The target is an HTH hxlR-type domain-containing protein from Bacteroidota.

Target sequence: MQNFHHNAVCPVRDILSHLSSKWAMLILITLDANQTMRFSDIQKSIGDISQRMLTVSLRALEADGLVNRKVYPEVPPRVEYCLTERGDSLIPCIQGLVNWALTHMPQILEERKGREFL

Starting minibinder sequence: GDDDDDDDDDYYHFLRIVAEYRLLRMQKEDGEVTEEEIRELARELAEAFGVDEERAERLLFRIWRRARR

Backbone model:
Amino acid sequence: MQNFHHNAVCPVRDILSHLSSKWAMLILITLDANQTMRFSDIQKSIGDISQRMLTVSLRALEADGLVNRKVYPEVPPRVEYCLTERGDSLIPCIQGLVNWALTHMPQILEERKGREFL
Amino acid sequence: GDDDDDDDDDYYHFLRIVAEYRLLRMQKEDGEVTEEEIRELARELAEAFGVDEERAERLLFRIWRRARR
Repeated sequence: MQNFHHNAVCPVRDILSHLSSKWAMLILITLDANQTMRFSDIQKSIGDISQRMLTVSLRALEADGLVNRKVYPEVPPRVEYCLTERGDSLIPCIQGLVNWALTHMPQILEERKGREFL
Repeated sequence: GDDDDDDDDDYYHFLRIVAEYRLLRMQKEDGEVTEEEIRELARELAEAFGVDEERAERLLFRIWRRARR
């Protein structure tokens, strides 16, 4: 089946879809706080992500150029993850959305209750 | 169905993203985060997300205890 969104996908919708995935934002903020981490450190920090889901999520973030995967030629090889410059630039945008929600959602929720009684 | 479980995970996950972000910032700026600061943050998150303060507290203390290990 041909997905014609494949040829005309809105870039903003595409990246928002990736960031809305269950683990993407959590991984990004974790790397922002800790700079460089091994796979096991990320998994331990998040706590409830499976190895499979962390692998899939890191691969997707790497494909979007948000995360670097560095392989050091040790025996066994050491692999570390960090944000790219592009990934770093996305952090303030995430912070802005979080701060906006914290600022406005209490009043929005209150106004929703008022409308239900009208 | 599993839709209810997915919805709960997604909602909890966004609350968790905010909780993780705020605790990491507080630790970076102040060093040691106190229990009073965690309870104050829990009230703020509960108000913003429309959830029970106790739920927000359980989340924050779980994150905080994990970071201390």

All structures and outcomes described here are computational predictions, and none has been checked by experiment.

The first candidate changes binder arginine 16 to tyrosine and phenylalanine 49 to tryptophan. Arg16, in helix 1, hydrogen-bonds to the backbone of target Ile46 and forms a salt bridge with target Asp48, while Phe49, in helix 2, grazes target Leu102 and Leu109. The candidate ranks worse than the starting design, which remains the parent, the best design so far and the basis for the next candidate. No reliable binding pose emerges, although losing the charge pair is a plausible cost.

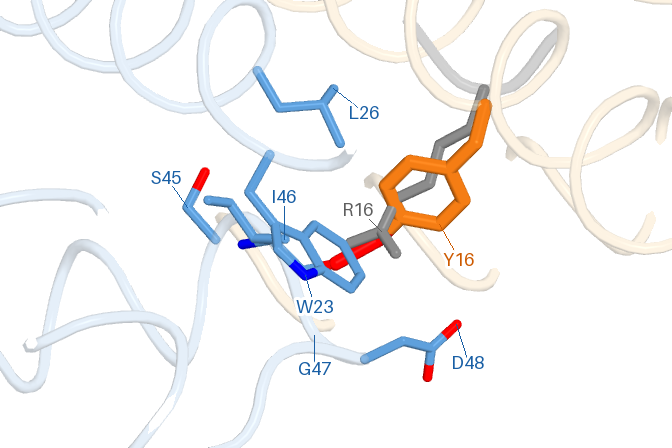
Arginine 16 to tyrosine, with the old side chain in gray, the new one in orange, and target residues including Ile46 and Asp48 in blue. Here and below, any dashes link polar atoms that lie close in one sampled model; the description keeps to bonds found in a majority of the models.

The next candidate changes arginine 16 to lysine, valine 18 to leucine and phenylalanine 49 to valine. Besides the two positions just described, this alters a helix 1 residue resting on target Val98 and Leu102. The combination is predicted to diminish binding. Its placement on the target is uncertain, so no single replacement can be blamed, but keeping a positive charge at position 16 is not enough here.

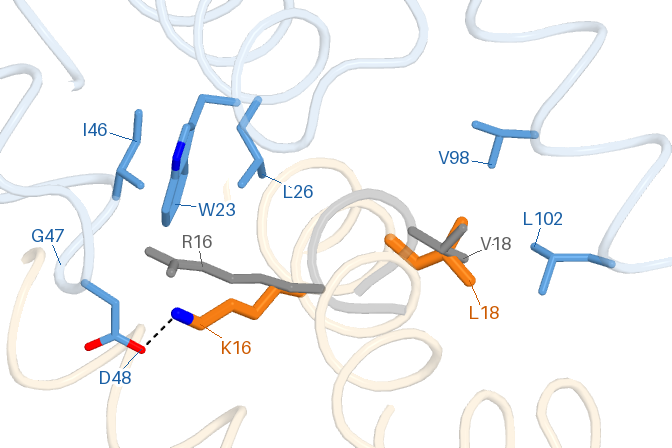
Arginine 16 to lysine and valine 18 to leucine, with target Ile46, Asp48, Val98 and Leu102.

Glutamate 20 to threonine, arginine 22 to lysine and arginine 69 to glutamine follow. In helix 1, Glu20 lies against target Leu26 and Arg22 brushes target Leu102; the terminal Arg69 has no stable partner. This candidate ranks better and becomes the parent. Thr20 contacts target Leu26 and Ile29, binder Lys22 settles against target Val98 and Leu102, and Gln69 just reaches target Lys44. A small, uncharged residue may suit the nonpolar surface near position 20, and lysine's methylene groups may add packing, but the contributions are not separated.

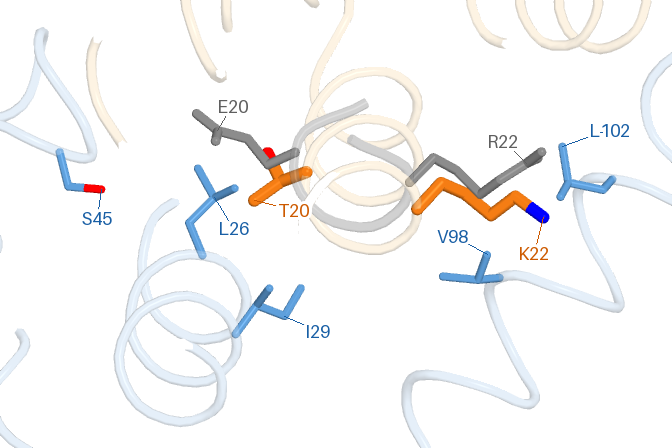
Glutamate 20 to threonine and arginine 22 to lysine, with target Leu26, Ile29, Val98 and Leu102.

On this parent, arginine 16 to glutamine is combined with threonine 20 to alanine and glycine 50 to leucine. Arg16 engages target Leu26, Ile46 and Asp48, Thr20 meets target Leu26 and Ile29, and the loop residue Gly50 skims target Leu109. The replacements are expected to hurt. Leu50 packs against target Leu109, but Gln16 retains only the Leu26 contact and Ala20 hardly reaches its neighbors. Binder Arg66 also loses a hydrogen bond to the target Ile46 backbone. The lost polar interactions probably outweigh the added packing.

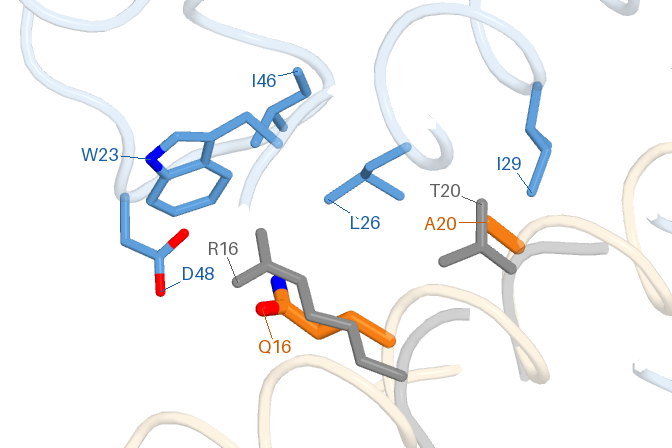
Arginine 16 to glutamine and threonine 20 to alanine, beside target Leu26, Ile29, Ile46 and Asp48.

Histidine 13 to glutamate and phenylalanine 14 to leucine alter adjacent positions in helix 1. His13 lies against target Lys22 and hydrogen-bonds to its backbone, whereas Phe14 makes no lasting contact. The pair is predicted to boost binding greatly, and both are carried into the new parent. Glu13 keeps the packing without the hydrogen bond, and Leu14 fits against target Ala101 and Met105. Binder Tyr11 also gains contacts with target Met105, Leu109 and Arg112. This broader packing surface may explain the gain, though neither replacement is tested alone.

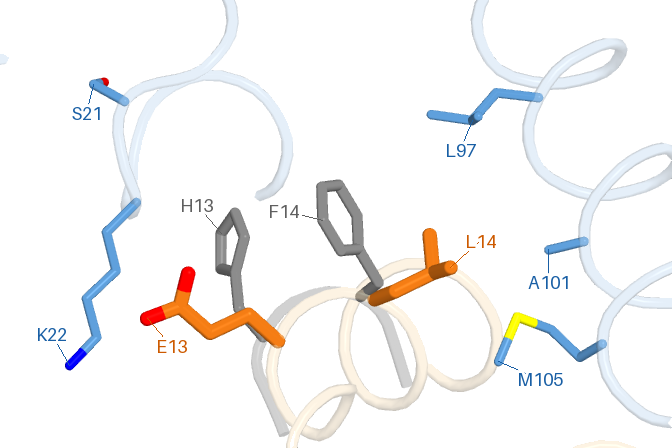
Histidine 13 to glutamate and phenylalanine 14 to leucine, with target Lys22, Ala101 and Met105.

The next replacements are aspartate 10 to glutamine, tyrosine 21 to tryptophan and arginine 66 to leucine. The loop residue Asp10 grazes target Arg112. Tyr21, in helix 1, sits among target Ile29, Gln95 and Val98, hydrogen-bonding to Gln95. Arg66, in helix 3, runs along target Ser45, Ile46 and Gly47 and bonds to the Ile46 backbone. The candidate ranks lower. Gln10 has no stable partner, Trp21 adds target Ile91 and Ile94, and Leu66 holds only target Ser45. Extra packing and a new salt bridge from binder Arg62 to target Asp48 apparently cannot offset the missing hydrogen bonds.

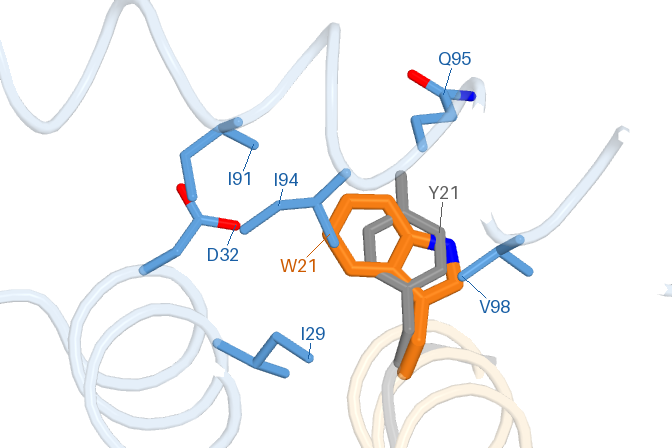
Tyrosine 21 to tryptophan, among target Ile29, Ile91, Ile94, Gln95 and Val98.

Two loop positions change with tyrosine 11 to glutamate and glycine 50 to lysine. Tyr11 covers target Met105, Leu109 and Arg112, and Gly50 lightly meets that same leucine. The result is computed to be unfavorable. Glu11 forms a salt bridge with target Arg112 but gives up Met105, while Lys50 rests on target Pro106 and Leu109. A charge pair may be a poor substitute for the aromatic ring's packing.

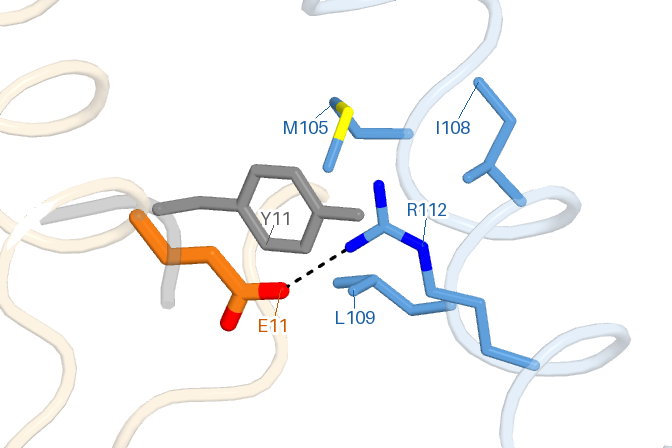
Tyrosine 11 to glutamate, with target Met105, Ile108, Leu109 and Arg112.

Another candidate repeats tyrosine 11 to glutamate and glycine 50 to lysine, adding arginine 16 to glutamate at the position that bonds to target Ile46 and Asp48. It ranks far worse than the parent. The loop residues behave as before, while Glu16 pairs with target Lys22 but sits close to the negatively charged target Asp48. Only position 16 distinguishes this candidate from the previous one, so the further decline likely reflects the lost arginine contacts and charge repulsion.

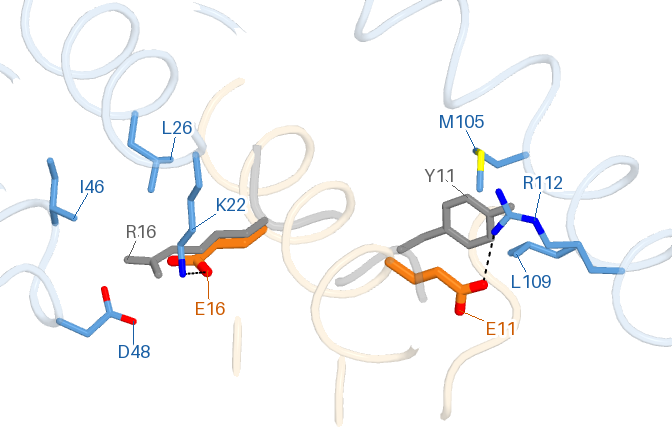
Arginine 16 to glutamate and tyrosine 11 to glutamate, with target Lys22, Asp48, Leu109 and Arg112.

Tyrosine 11 to glutamate is next joined by threonine 20 to histidine and leucine 45 to isoleucine. In the parent, Tyr11 covers the patch around target Met105, Thr20 contacts target Leu26, and Leu45 in helix 2 brushes target Leu102. These changes are expected to hurt substantially. His20 preserves its contact, but Glu11 and Ile45 hold none consistently, and binder Leu14 leaves target Met105. Loosening around that methionine is a likely cause.

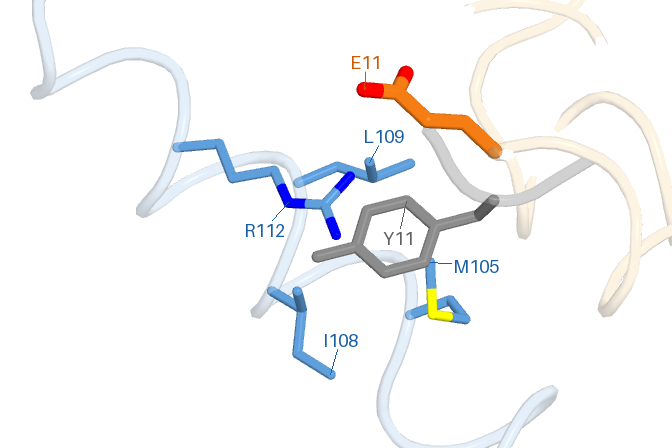
Tyrosine 11 to glutamate, shown against target Met105, Leu109 and Arg112.

A further candidate carries tyrosine 11 to glutamate, arginine 16 to glutamate and glutamate 29 to asparagine. Tyr11 and Arg16 engage the regions around target Met105 and Asp48, respectively; Glu29 in helix 1 has no regular partner. The candidate ranks far lower. Neither Glu11 nor Asn29 holds the target, and Glu16 again pairs with target Lys22 close to Asp48. Although some packing appears elsewhere, binder Leu14 and Phe49 both lose target Met105, suggesting that poorer packing there compounds the repulsion.

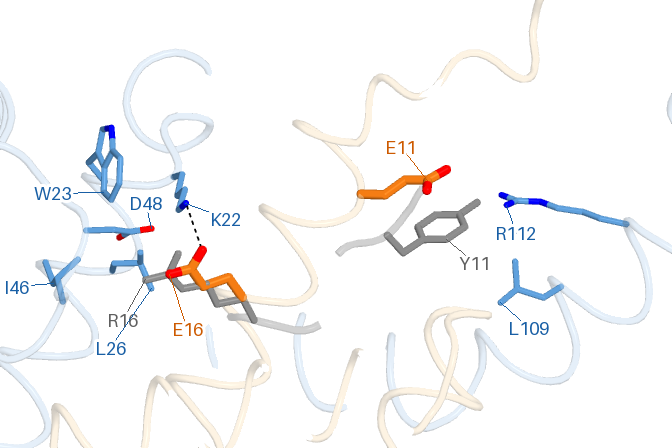
Arginine 16 to glutamate and tyrosine 11 to glutamate, with target Lys22, Ile46, Asp48 and Arg112.

Within helix 1, arginine 16 to glutamate is then tried with leucine 24 to phenylalanine and lysine 28 to glutamate. Arg16 pairs with target Asp48, Leu24 contacts target Ile29 and Ala33, and Lys28 makes a salt bridge and a backbone hydrogen bond with target Asp32. The set is predicted to diminish binding. Phe24 adds target Thr30, but Glu28 disengages and Glu16 pairs with target Lys22 while remaining near Asp48. Reversing the charges that face both target aspartates probably accounts for the loss.

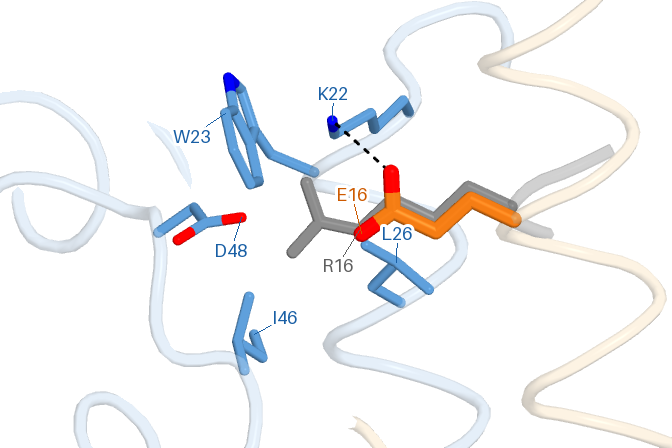
Arginine 16 to glutamate, near target Lys22, Leu26, Ile46 and Asp48.

Tyrosine 21 to phenylalanine, arginine 25 to histidine and arginine 66 to proline come next. Tyr21 hydrogen-bonds to target Gln95, which Arg25 only grazes, and Arg66 bonds to the target Ile46 backbone. This combination ranks worse. Phe21 still packs but lacks the bonding hydroxyl, His25 remains marginal, and Pro66 loses hold of the target, although binder Arg62 pairs with target Asp48. The missing hydrogen bonds are again a plausible reason, and proline may also strain helix 3.

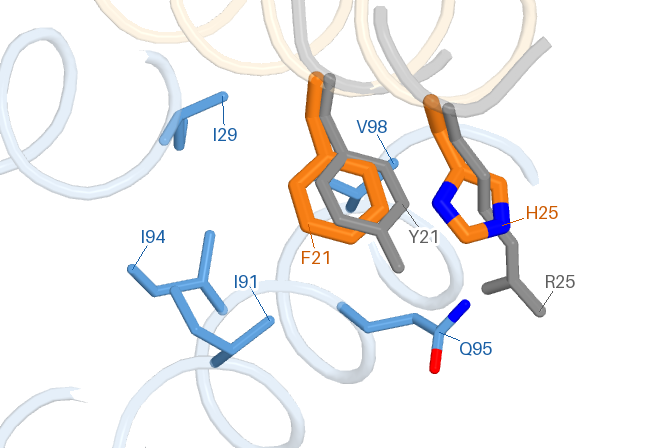
Tyrosine 21 to phenylalanine and arginine 25 to histidine, with target Ile29, Ile94, Gln95 and Val98.

Valine 18 to tyrosine and arginine 66 to isoleucine alter, respectively, the contact with target Val98 and Leu102 and that with target Ser45 through Gly47. The pair is computed to be strongly unfavorable. No dependable pose is available to explain why. In general terms, tyrosine may be too bulky for the valine's site, and an isoleucine side chain cannot donate a hydrogen bond.

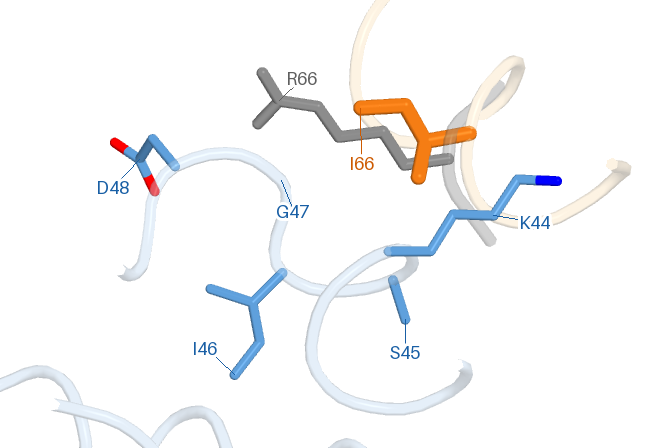
Arginine 66 to isoleucine, beside the target segment from Lys44 to Asp48.

Valine 18 to methionine is paired with glutamate 44 to valine. Val18 rests on target Val98 and Leu102, and Glu44, in helix 2, just reaches the latter. The candidate ranks far lower, and its position on the target is unresolved. A need for a compact side chain at position 18 would fit the leucine and tyrosine results, though each comes with other replacements.

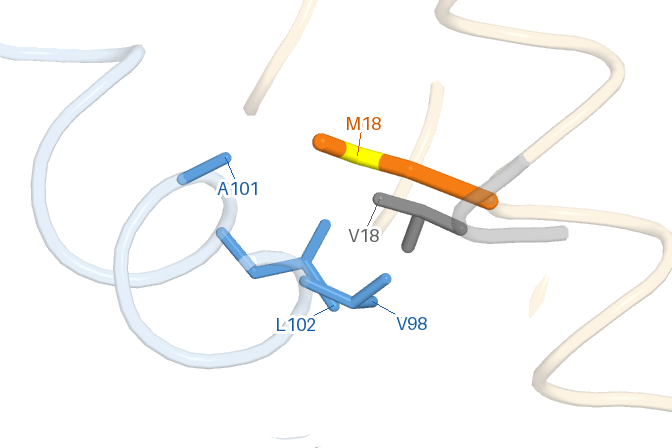
Valine 18 to methionine, with target Val98, Ala101 and Leu102.

The following candidate changes arginine 25 to lysine, lysine 28 to aspartate and arginine 66 to valine. The original residues respectively brush target Gln95, pair with target Asp32 and bond to the target Ile46 backbone. The replacements are predicted to diminish binding sharply. Lys25 and Asp28 make no persistent contact, and Val66 only leans on target Lys44 and Ser45. The likely cost is the removal of polar anchors at separate sites.

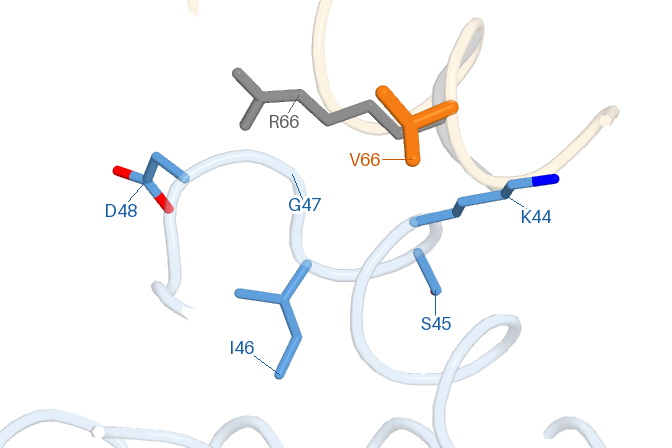
Arginine 66 to valine, with target Lys44, Ser45, Ile46 and Gly47.

Arginine 16 to lysine, alanine 48 to methionine and arginine 66 to leucine are then combined. Both arginines hydrogen-bond to the target Ile46 backbone, while binder Ala48 in helix 2 lightly meets target Leu102, Met105, Pro106 and Leu109. This set is expected to hurt considerably. The modelled arrangement is too uncertain to assign contacts, but lysine and leucine may be unable to reproduce the arginines' hydrogen bonding.

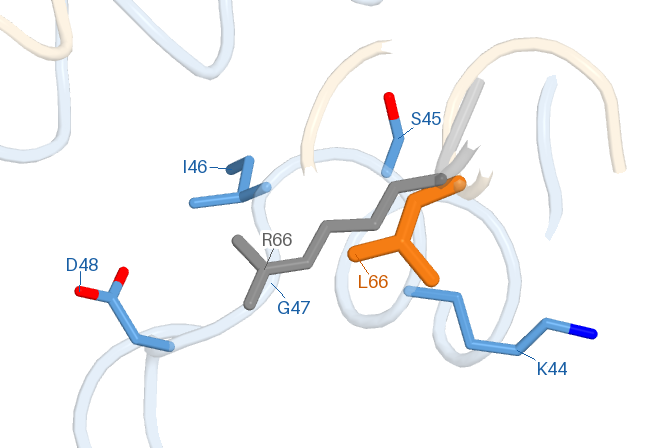
Arginine 66 to leucine, with target Ser45, Ile46, Gly47 and Asp48.

Tyrosine 11 to tryptophan accompanies valine 18 to aspartate and leucine 24 to isoleucine. In the parent, Tyr11 covers target Met105, Leu109 and Arg112, Val18 meets target Val98 and Leu102, and Leu24 meets target Ile29 and Ala33. The candidate ranks far worse. The binder shifts, placing Trp11 on target Leu102 and Pro106 and moving Leu14 onto target Val98 and Leu102, while Ile24 keeps its partners. Asp18 hydrogen-bonds to target Gln95, and Tyr21 no longer does. A charge on a nonpolar surface, together with a larger ring, may drive the rearrangement.

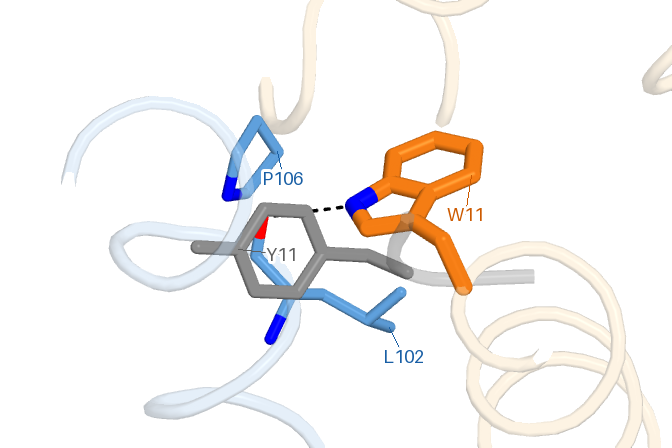
Tyrosine 11 to tryptophan near target Leu102 and Pro106, with the old binder superimposed on the new pose.

Aspartate 8 to threonine and glycine 50 to lysine both fall in loops, where Asp8 has no stable partner and Gly50 skims target Leu109. The candidate ranks about the same, and the parent is retained. Thr8 stays free, while Lys50 lies on target Pro106 and Leu109 and forms a salt bridge with target Glu110, contacts that bring no evident benefit. Lys50 thus seems tolerated, which points to Glu11 as the liability in their earlier pairing.

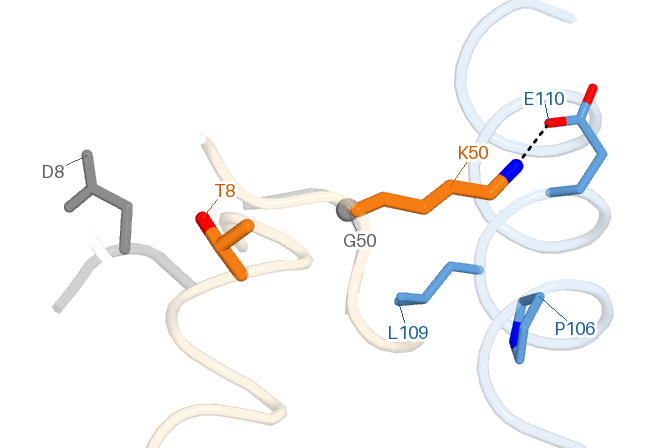
Glycine 50 to lysine and aspartate 8 to threonine, with target Pro106, Leu109 and Glu110.

In helix 2, glutamate 44 to aspartate is combined with phenylalanine 49 to isoleucine. Glu44 grazes target Leu102, and Phe49 rests against target Met105. The outcome is computed to be highly unfavorable. Without a trustworthy pose, contacts cannot explain it, although lost aromatic packing or aspartate's lower helix propensity could contribute.

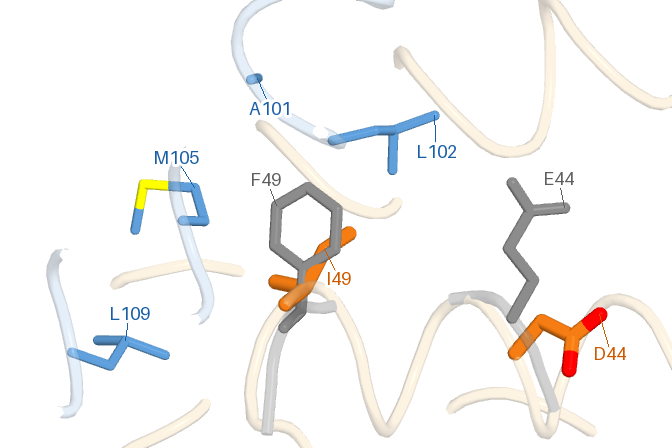
Phenylalanine 49 to isoleucine and glutamate 44 to aspartate, with target Leu102, Met105 and Leu109.

The best design overall is the fifth candidate, which ranks far higher than the start and has a confidently predicted interface. It carries histidine 13 to glutamate, phenylalanine 14 to leucine, glutamate 20 to threonine, arginine 22 to lysine and arginine 69 to glutamine.

Final sequence: GDDDDDDDDDYYELLRIVATYKLLRMQKEDGEVTEEEIRELARELAEAFGVDEERAERLLFRIWRRARQ

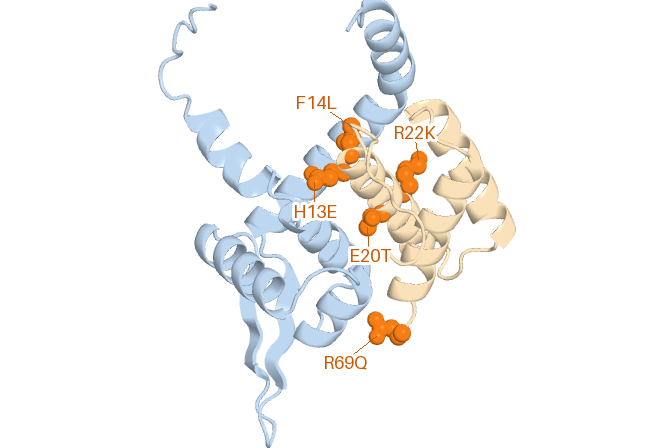
The whole final complex, with the target in pale blue, the binder in pale orange, and side chains that differ from the start as orange spheres.

The predictions favor a binder whose first helix lays modestly sized side chains on the target's nonpolar surface: Leu14 on target Ala101 and Met105, Ile17 on target Met25, Val18 on target Val98 and Leu102, Thr20 on target Leu26, and Leu24 on target Ile29 and Ala33. Binder Glu13 and Lys22 add packing along this helix, and the aromatic rings of binder Tyr11 and Phe49 extend the coverage of target Met105.

They also favor specific polar anchors around that surface. These are arginines at binder positions 16 and 66 for the target Ile46 backbone, with Arg16 also pairing with target Asp48, lysine at position 28 for target Asp32, and tyrosine at position 21 for target Gln95. Although most replacements are assessed in combination, the predictions argue against acidic residues at binder positions 11, 16 and 28, larger or charged residues at position 18, replacing Phe49, and trading hydrogen bonds for additional hydrophobic contact.